Side-chain changes in a nanobody designed against an ANTAR domain protein

The target is a response regulator receiver and ANTAR domain protein from Mycobacteriaceae.

Target sequence: MIKIDDIQDEVRWPDYCREVATTTPIRSVLSFQLFADHRAMGALNFYAQTADVFDSAAVEAGMVVATHVALAWNLARRDQQFRSALATRDIIGQAKGMFMERFKIDAVQAFEVLKRLSQNSNTPLVDIAQEIVRSEHRGCAGDN

Starting nanobody, numbered sequentially along the chain: EVQLVESGGGLVQAGGSLRLSCVASGIPSLGVLSAWYRQPPGNERDWVATILDESTNLADSVKGRFTVSRDNAKNTLYLQMNSLEPEDTATYYCWDVQTMIWGQGTLVTVSS

Here is the predicted structure of the unmutated complex.
Amino acid sequence: MIKIDDIQDEVRWPDYCREVATTTPIRSVLSFQLFADHRAMGALNFYAQTADVFDSAAVEAGMVVATHVALAWNLARRDQQFRSALATRDIIGQAKGMFMERFKIDAVQAFEVLKRLSQNSNTPLVDIAQEIVRSEHRGCAGDN
Amino acid sequence: EVQLVESGGGLVQAGGSLRLSCVASGIPSLGVLSAWYRQPPGNERDWVATILDESTNLADSVKGRFTVSRDNAKNTLYLQMNSLEPEDTATYYCWDVQTMIWGQGTLVTVSS
Repeated sequence: MIKIDDIQDEVRWPDYCREVATTTPIRSVLSFQLFADHRAMGALNFYAQTADVFDSAAVEAGMVVATHVALAWNLARRDQQFRSALATRDIIGQAKGMFMERFKIDAVQAFEVLKRLSQNSNTPLVDIAQEIVRSEHRGCAGDN
Repeated sequence: EVQLVESGGGLVQAGGSLRLSCVASGIPSLGVLSAWYRQPPGNERDWVATILDESTNLADSVKGRFTVSRDNAKNTLYLQMNSLEPEDTATYYCWDVQTMIWGQGTLVTVSS
């Protein structure tokens, strides 16, 4: 947390405070760092045009708001990561199944080939799998 | 341009032998996984053989008669076909994981 009671009296960040004082009506600042998985992910900032606005009650209220914003952000980010991981697993599974059927190899062999293609081309595994699935659709269109 | 070109097909009598070649161009090498397929006249394309690294696998209908091999120096996949039967009559295609394309095919006709 960073609190600036009066931008005109603040000495810790002279260039920032000078710019704020000359370009905005802002006089006081309260800033909370937002964390996700022990990492800083952003900030929640409160500004006022009057100095000394952020007392202890305002700090406590700001902390509660910042905690809820951080929680909501973490939940949304984890949900997006989960959906992305499911889609990735699905396309890789399709490519494995196509290799197993087309080349009469087992699932371990099919996955190993996908890994080698990814490593040899320096291309993410999901992108290799997607190209294979797309090429099968083109091959089906070309069959009699 | 990347190309796969099959060759070595032709007319042969039952019991005879042919060696098919698949030459890759436009790439530095064939991939780790290559296969042969065949399409009999009026039928769908069928799997014949796979080579993965040093391991080979063949369709039951050709086991003991056909052999698949690779020559990395020539960028070439081979299919040795022995004891040919009229049911082996088909257009033969190669496929390689590095190219993800089919060749033009080479016609093999086995007469009785």

All structures here, and all gains or losses in binding, are computational estimates rather than measurements.

Round 1 makes two changes to the starting binder, our first reference: L33R and D53Y. L33 rests against target F103 and V113, and D53 forms a salt bridge with target R116. The pair is predicted to be deleterious. The variant has no reliable bound structure, but it probably suffers from putting a charge among hydrophobic groups while giving up an ion pair.

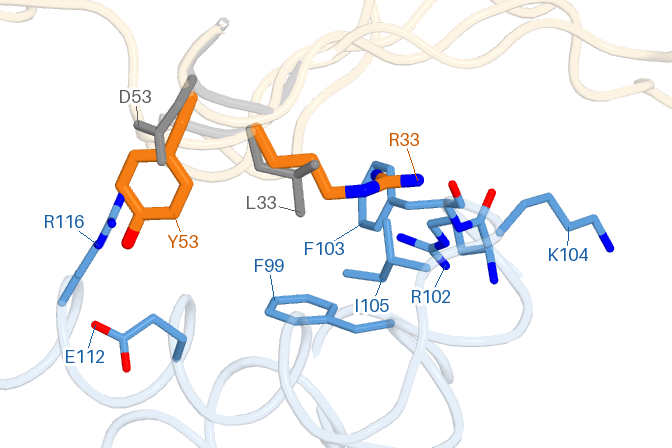
D53Y and L33R overlaid on the reference pose near target F103 and R116, with old side chains in gray, new ones in orange and target residues in blue. The close-ups each come from a single predicted structure, whose polar contacts are dashed; the text goes by what most predictions agree on, which may be fewer bonds.

Round 2 combines V32I, L33Y, L52Q and M100L. V32, L33 and L52 all touch target V113, and they also reach target R116, F103 and Q109, respectively. M100 meets target I132. The modelled interaction gets weaker, and the binder's placement is uncertain. Tyrosine and glutamine may be too polar for the patch around V113, though no single change can be blamed.

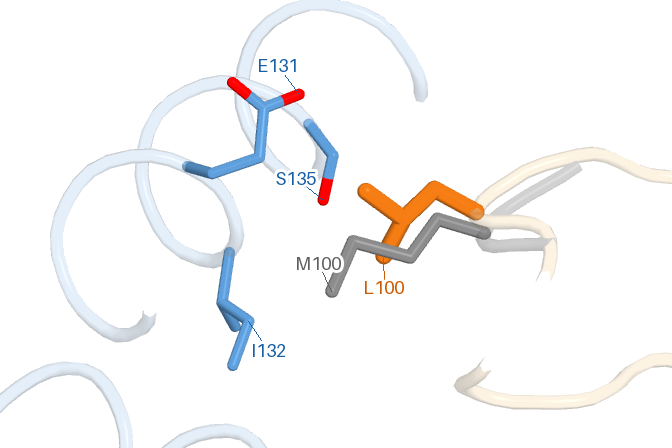
M100L overlaid on the reference pose, with target E131, I132 and S135.

Round 3 tries S29Y, V32W, L58Y and T99V. Of the old residues, only V32 in CDR1 has steady contacts, with target V113 and R116. The set is expected to enhance affinity and becomes the reference. W32 keeps both contacts and adds target L117, while binder M100 loses target I132. The other new residues make no lasting contact, so wider hydrophobic coverage at position 32 is a plausible explanation, although that change is not tested alone.

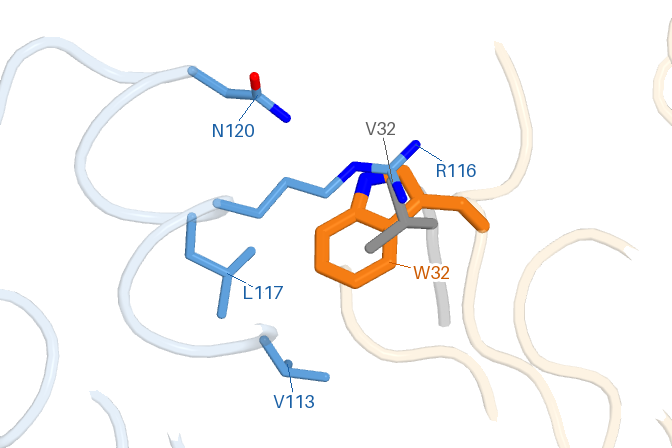
V32W with target V113, R116, L117 and N120.

Round 4 brings L33I, S34M, A35S and W95A. L33 and A35 sit against target F103, which S34 only grazes, and W95 now leans on target R102. Predicted affinity falls. I33 keeps F103 but trades target V113 for I105, M34 and S35 touch F103 much as before, and A95 only brushes R102 and F103. Binder V97 gains F103 and binder M100 gains target S135, but this may not repay the thinner packing on V113 and R102.

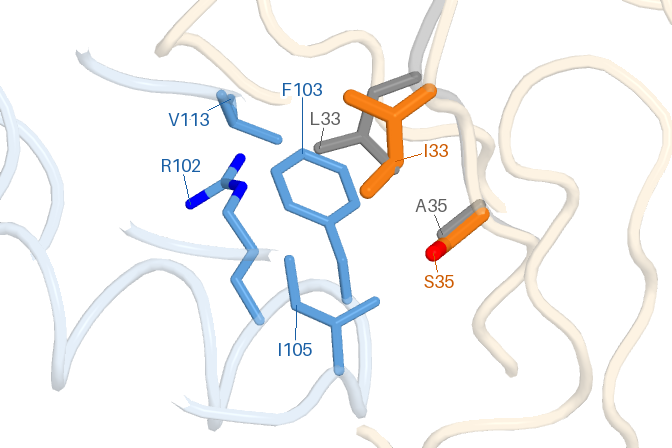
L33I and A35S with target R102, F103, I105 and V113.

In round 5, the changes are L33V, A35I, T50N and L52F. Like L33 and A35, T50 in CDR2 touches target F103, and it also hydrogen-bonds to that residue's backbone. L52 by now just skims target Q109. The modelled interaction becomes much weaker, with no dependable pose. Reshaping three side chains around one aromatic ring could spoil both the fit and the hydrogen bond.

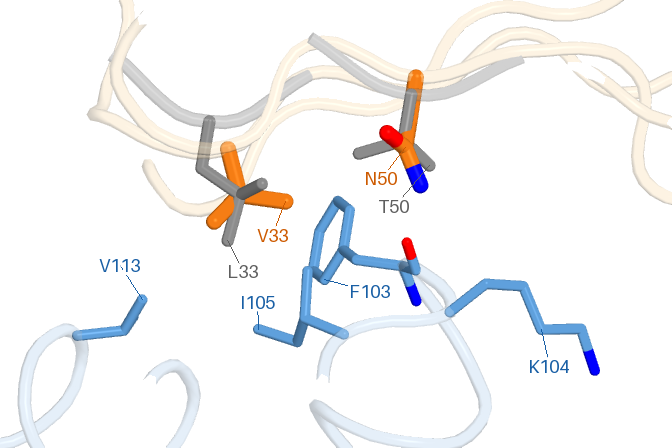
T50N and L33V overlaid on the reference pose, with target F103, K104, I105 and V113.

Round 6 tests S34N, T50I, D53E and D96N. S34 and D96 lie at the fringe of target F103, T50 bonds to its backbone, and D53 pairs with target R116. This combination is predicted to be strongly deleterious, and its contacts cannot be assigned. Glutamate keeps the negative charge, but isoleucine has no hydroxyl for hydrogen bonding, which makes T50I a natural suspect.

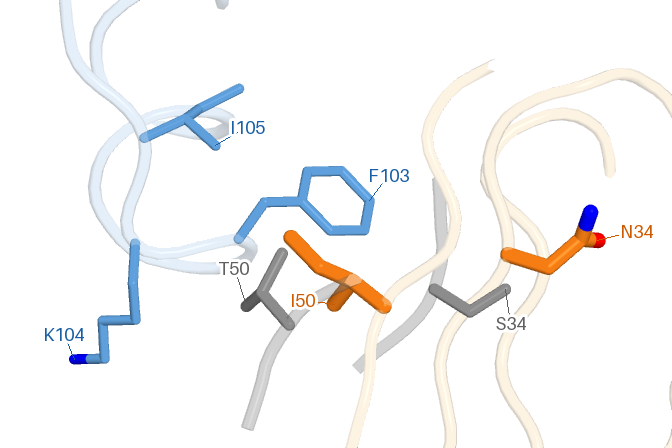
T50I and S34N with target F103, K104 and I105.

Round 7 introduces L33P, S34N, A35R and D53N, replacing the CDR1 stretch beside target F103 and the charged partner of target R116. Affinity is expected to drop sharply. No clear binding mode emerges, and several causes are possible: proline may distort the backbone, arginine may not fit where alanine sits, and neutral asparagine cannot form a salt bridge.

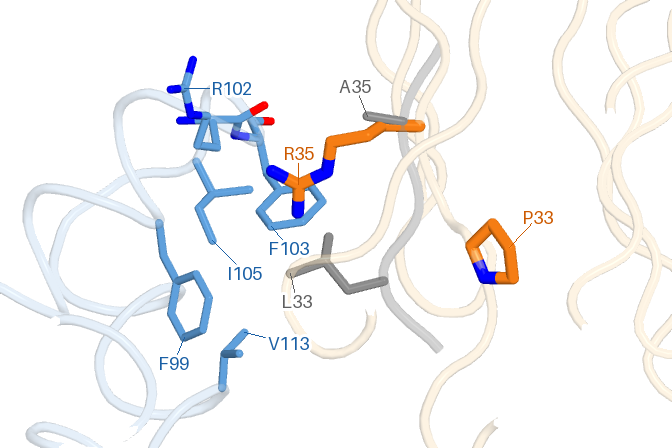
A35R and L33P overlaid on the reference pose, near target F99, R102, F103 and V113.

Round 8 makes T50I alone, at the residue bonded to the backbone of target F103. The modelled interaction is far weaker, and the binder can no longer be placed reliably. Both side chains are beta-branched, but isoleucine is larger and nonpolar, so it probably crowds the site and leaves a backbone group without a partner. This change could by itself account for round 6.

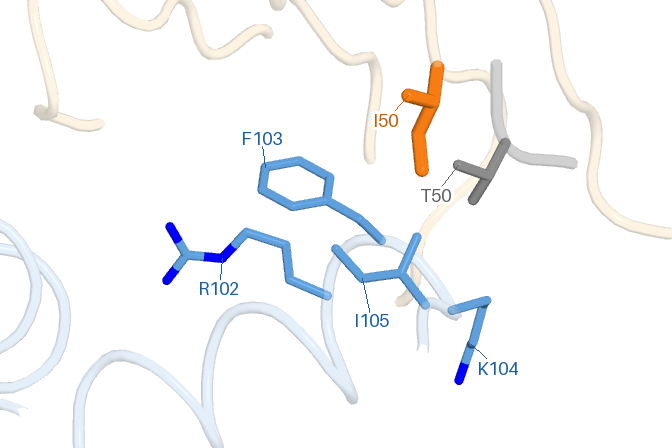
T50I with target R102, F103, K104 and I105.

Round 9 combines W32Y, L33I, D96N and V97R. W32 covers target V113, R116 and L117, L33 and D96 border target F103, and V97 in CDR3 lies against target F99 and L117. A large loss of affinity is predicted. Without a trustworthy pose the cause is a guess, but arginine seems a poor match for valine's hydrophobic neighbours.

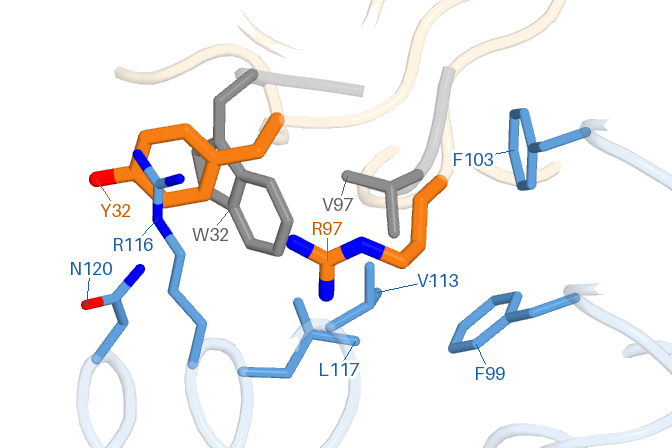
W32Y and V97R overlaid on the reference pose, near target F99, V113, R116 and L117.

Round 10 makes the single change W95V in CDR3, where tryptophan rests on target R102. It is predicted to be beneficial and is carried into the reference. V95 still touches R102, and binder M100 and W102 now join it there. The smaller side chain may let these neighbours settle around the arginine, whose long carbon stem offers a surface for nonpolar packing.

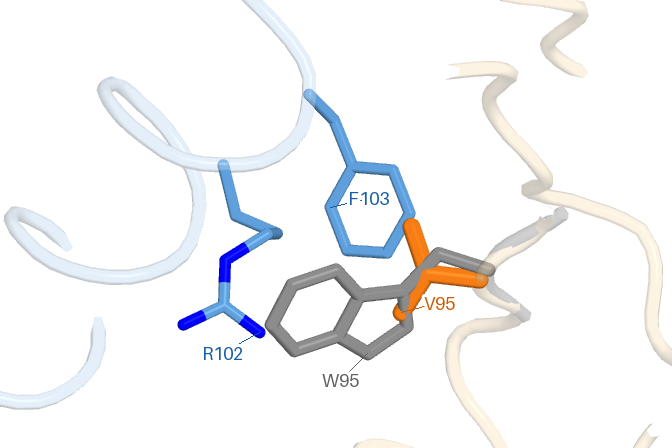
W95V with target R102 and F103.

Round 11 pairs S34F with V95Y. S34 has only a glancing contact with target F103, while V95 sits against target R102. Together they are expected to reduce affinity. F34 remains marginal, whereas Y95 hydrogen-bonds to R102 and touches both R102 and F103. Binder V97 trades target L117 for F103, and binder M100 leaves R102 and F103 for target I132. The added bulk may disturb packing that is worth more than the new hydrogen bond.

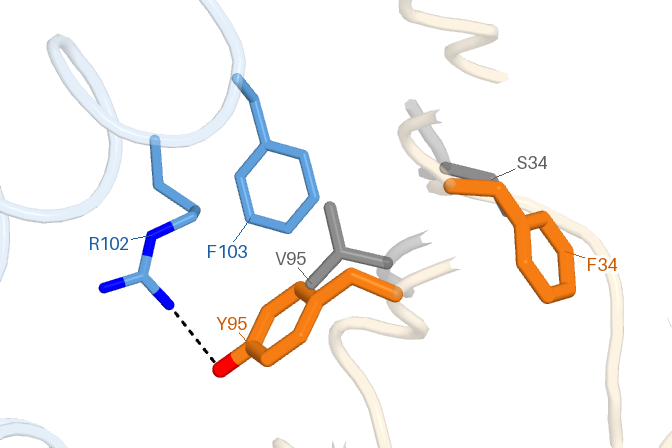
V95Y and S34F with target R102 and F103.

Round 12 tests L33R by itself, replacing the leucine that touches target F103 and V113. The change is predicted to be highly deleterious, and no convincing complex results. The likely cost is burying a long, charged side chain against two nonpolar ones, which supports the reading of round 1.

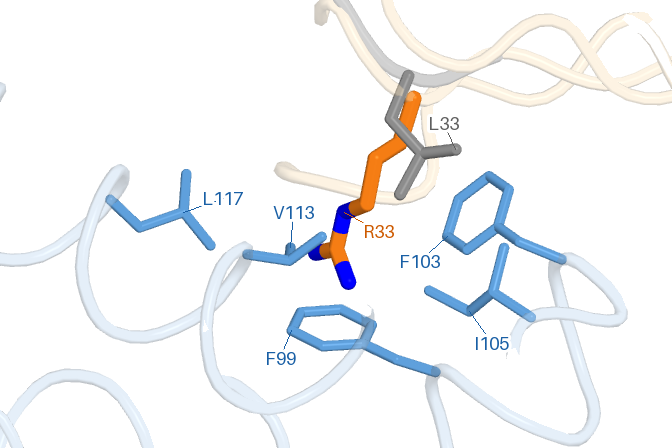
L33R overlaid on the reference pose, near target F99, F103, I105 and V113.

Round 13 tries S34Y, A35W, L52M and V95T. A35 touches target F103 and V95 touches target R102, while S34 and L52 lightly brush target F103 and Q109, respectively. The modelled interaction weakens greatly, leaving the new contacts unknown. Tryptophan in place of a methyl group could simply leave F103 no room.

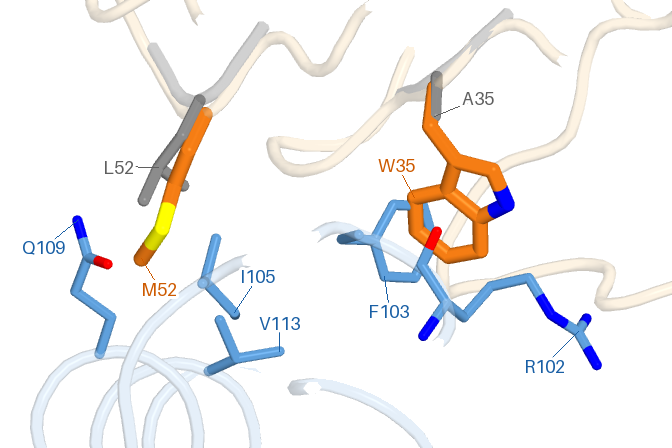
L52M and A35W overlaid on the reference pose, near target R102, F103, Q109 and V113.

In round 14, the changes are W32Y, A35Y, L52K and V95Y. W32 and, more loosely, L52 face the target helix bearing Q109, V113, R116 and L117, while A35 and V95 meet target F103 and R102. Predicted affinity is much lower, and the pose is unresolved. Two tyrosines may crowd the region around F103, and lysine may be unwelcome near the positive R116.

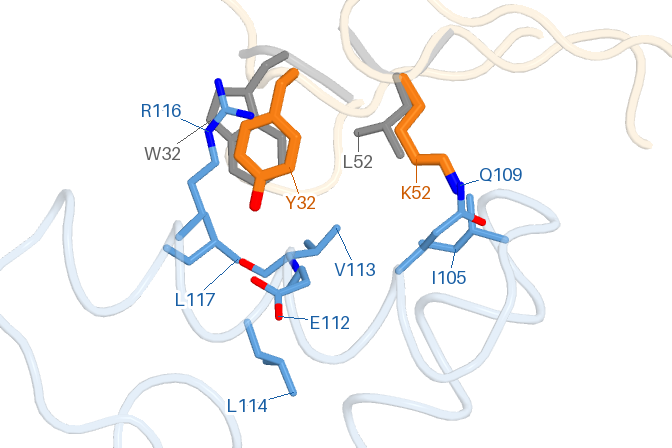
W32Y and L52K overlaid on the reference pose, near target Q109, E112, V113, R116 and L117.

Round 15 applies A35M and V95T, at residues touching target F103 and R102, respectively. The pair is expected to reduce affinity substantially, and it gives no reliable structure. Methionine may overfill the space at position 35, while threonine keeps valine's shape but adds polarity. Either could be responsible.

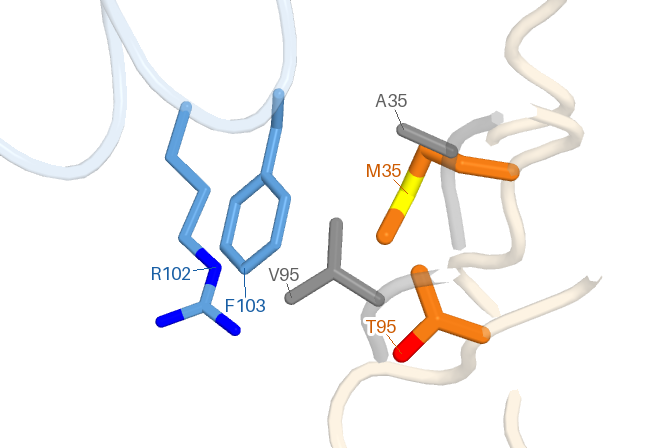
A35M and V95T with target R102 and F103.

Round 16 changes CDR2 with T50F and L52V. T50 holds the backbone of target F103, and L52 is at the edge of target Q109. Computed binding is far weaker, with no settled pose. As in round 8, a larger side chain lacking threonine's hydroxyl is the likely problem.

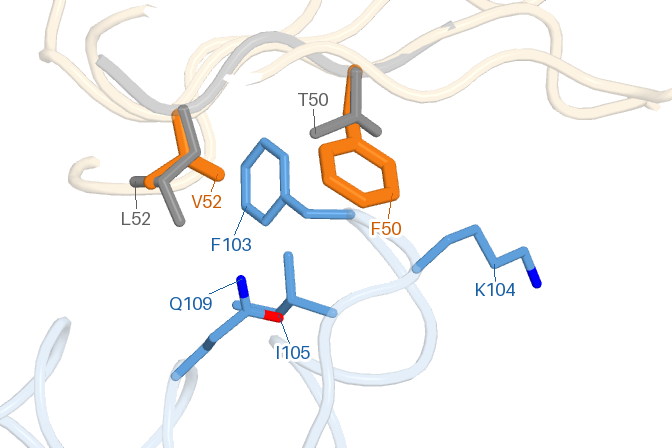
T50F and L52V overlaid on the reference pose, with target F103, K104, I105 and Q109.

Round 17 changes CDR1 with P28T and W32L. P28 has no consistent target contact, and W32 lies across target V113, R116 and L117. The modelled interaction gets stronger, and both changes are kept. T28 makes no steady contact either, and L32 retains tryptophan's partners. Binder L33 gains target I105 and binder V97 gains target F103 and V113, while binder M100 loses F103. Leucine may cover the same patch while letting its neighbours move closer, although an effect of P28T on the loop cannot be excluded.

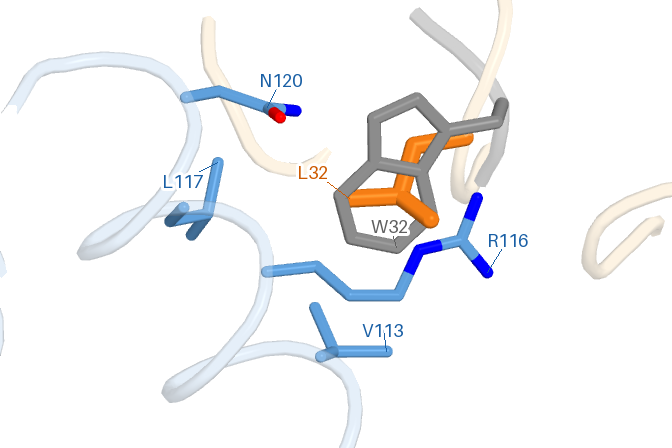
W32L with target V113, R116, L117 and N120.

The round 17 design is the best overall, carrying P28T, S29Y, V32L, L58Y, W95V and T99V relative to the start. It is predicted to bind much more strongly than the starting nanobody, and its interface is modelled with moderate confidence.

Final sequence: EVQLVESGGGLVQAGGSLRLSCVASGITYLGLLSAWYRQPPGNERDWVATILDESTNYADSVKGRFTVSRDNAKNTLYLQMNSLEPEDTATYYCVDVQVMIWGQGTLVTVSS

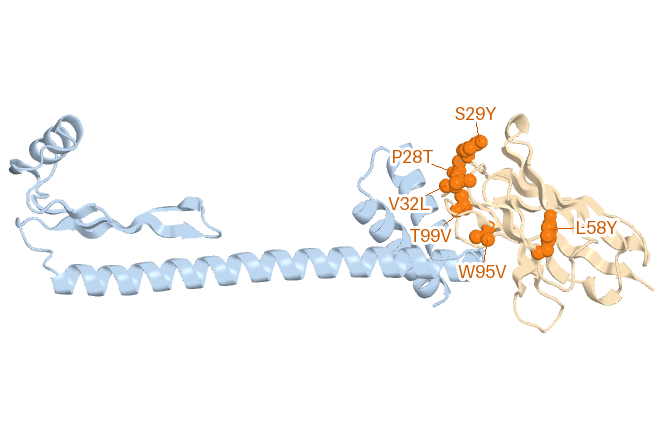
The whole final complex, with the target in pale blue, the binder in pale orange and side chains that differ from the start as orange spheres.

For this target, the predictions favor compact hydrophobic side chains around its F103 and the nearby helical surface of V113 and L117. On the binder, that means leucine at 32 and 33, a small alanine at 35, and valine at 95 and 97. Tryptophan is accommodated at 32 and 95, but the best design has smaller residues at both, a preference tested in isolation only at 95.

The favored designs also keep their polar contacts. Binder T50 bonds to the backbone of target F103, binder D53 pairs with target R116, and binder Y37 bonds to the backbone of target R102. Binder M100 and W102 help surround that arginine, and binder W47 rests on target K104. The framework residues Y37, W47 and W102 are never varied, so their value is inferred from the structure alone.

The clearest things to avoid in the binder are arginine at 33 and isoleucine at 50, each predicted to be strongly deleterious on its own. Combined changes also argue, less directly, against other replacements of T50, anything larger than alanine at 35, a positive charge at 97 and the loss of aspartate at 53.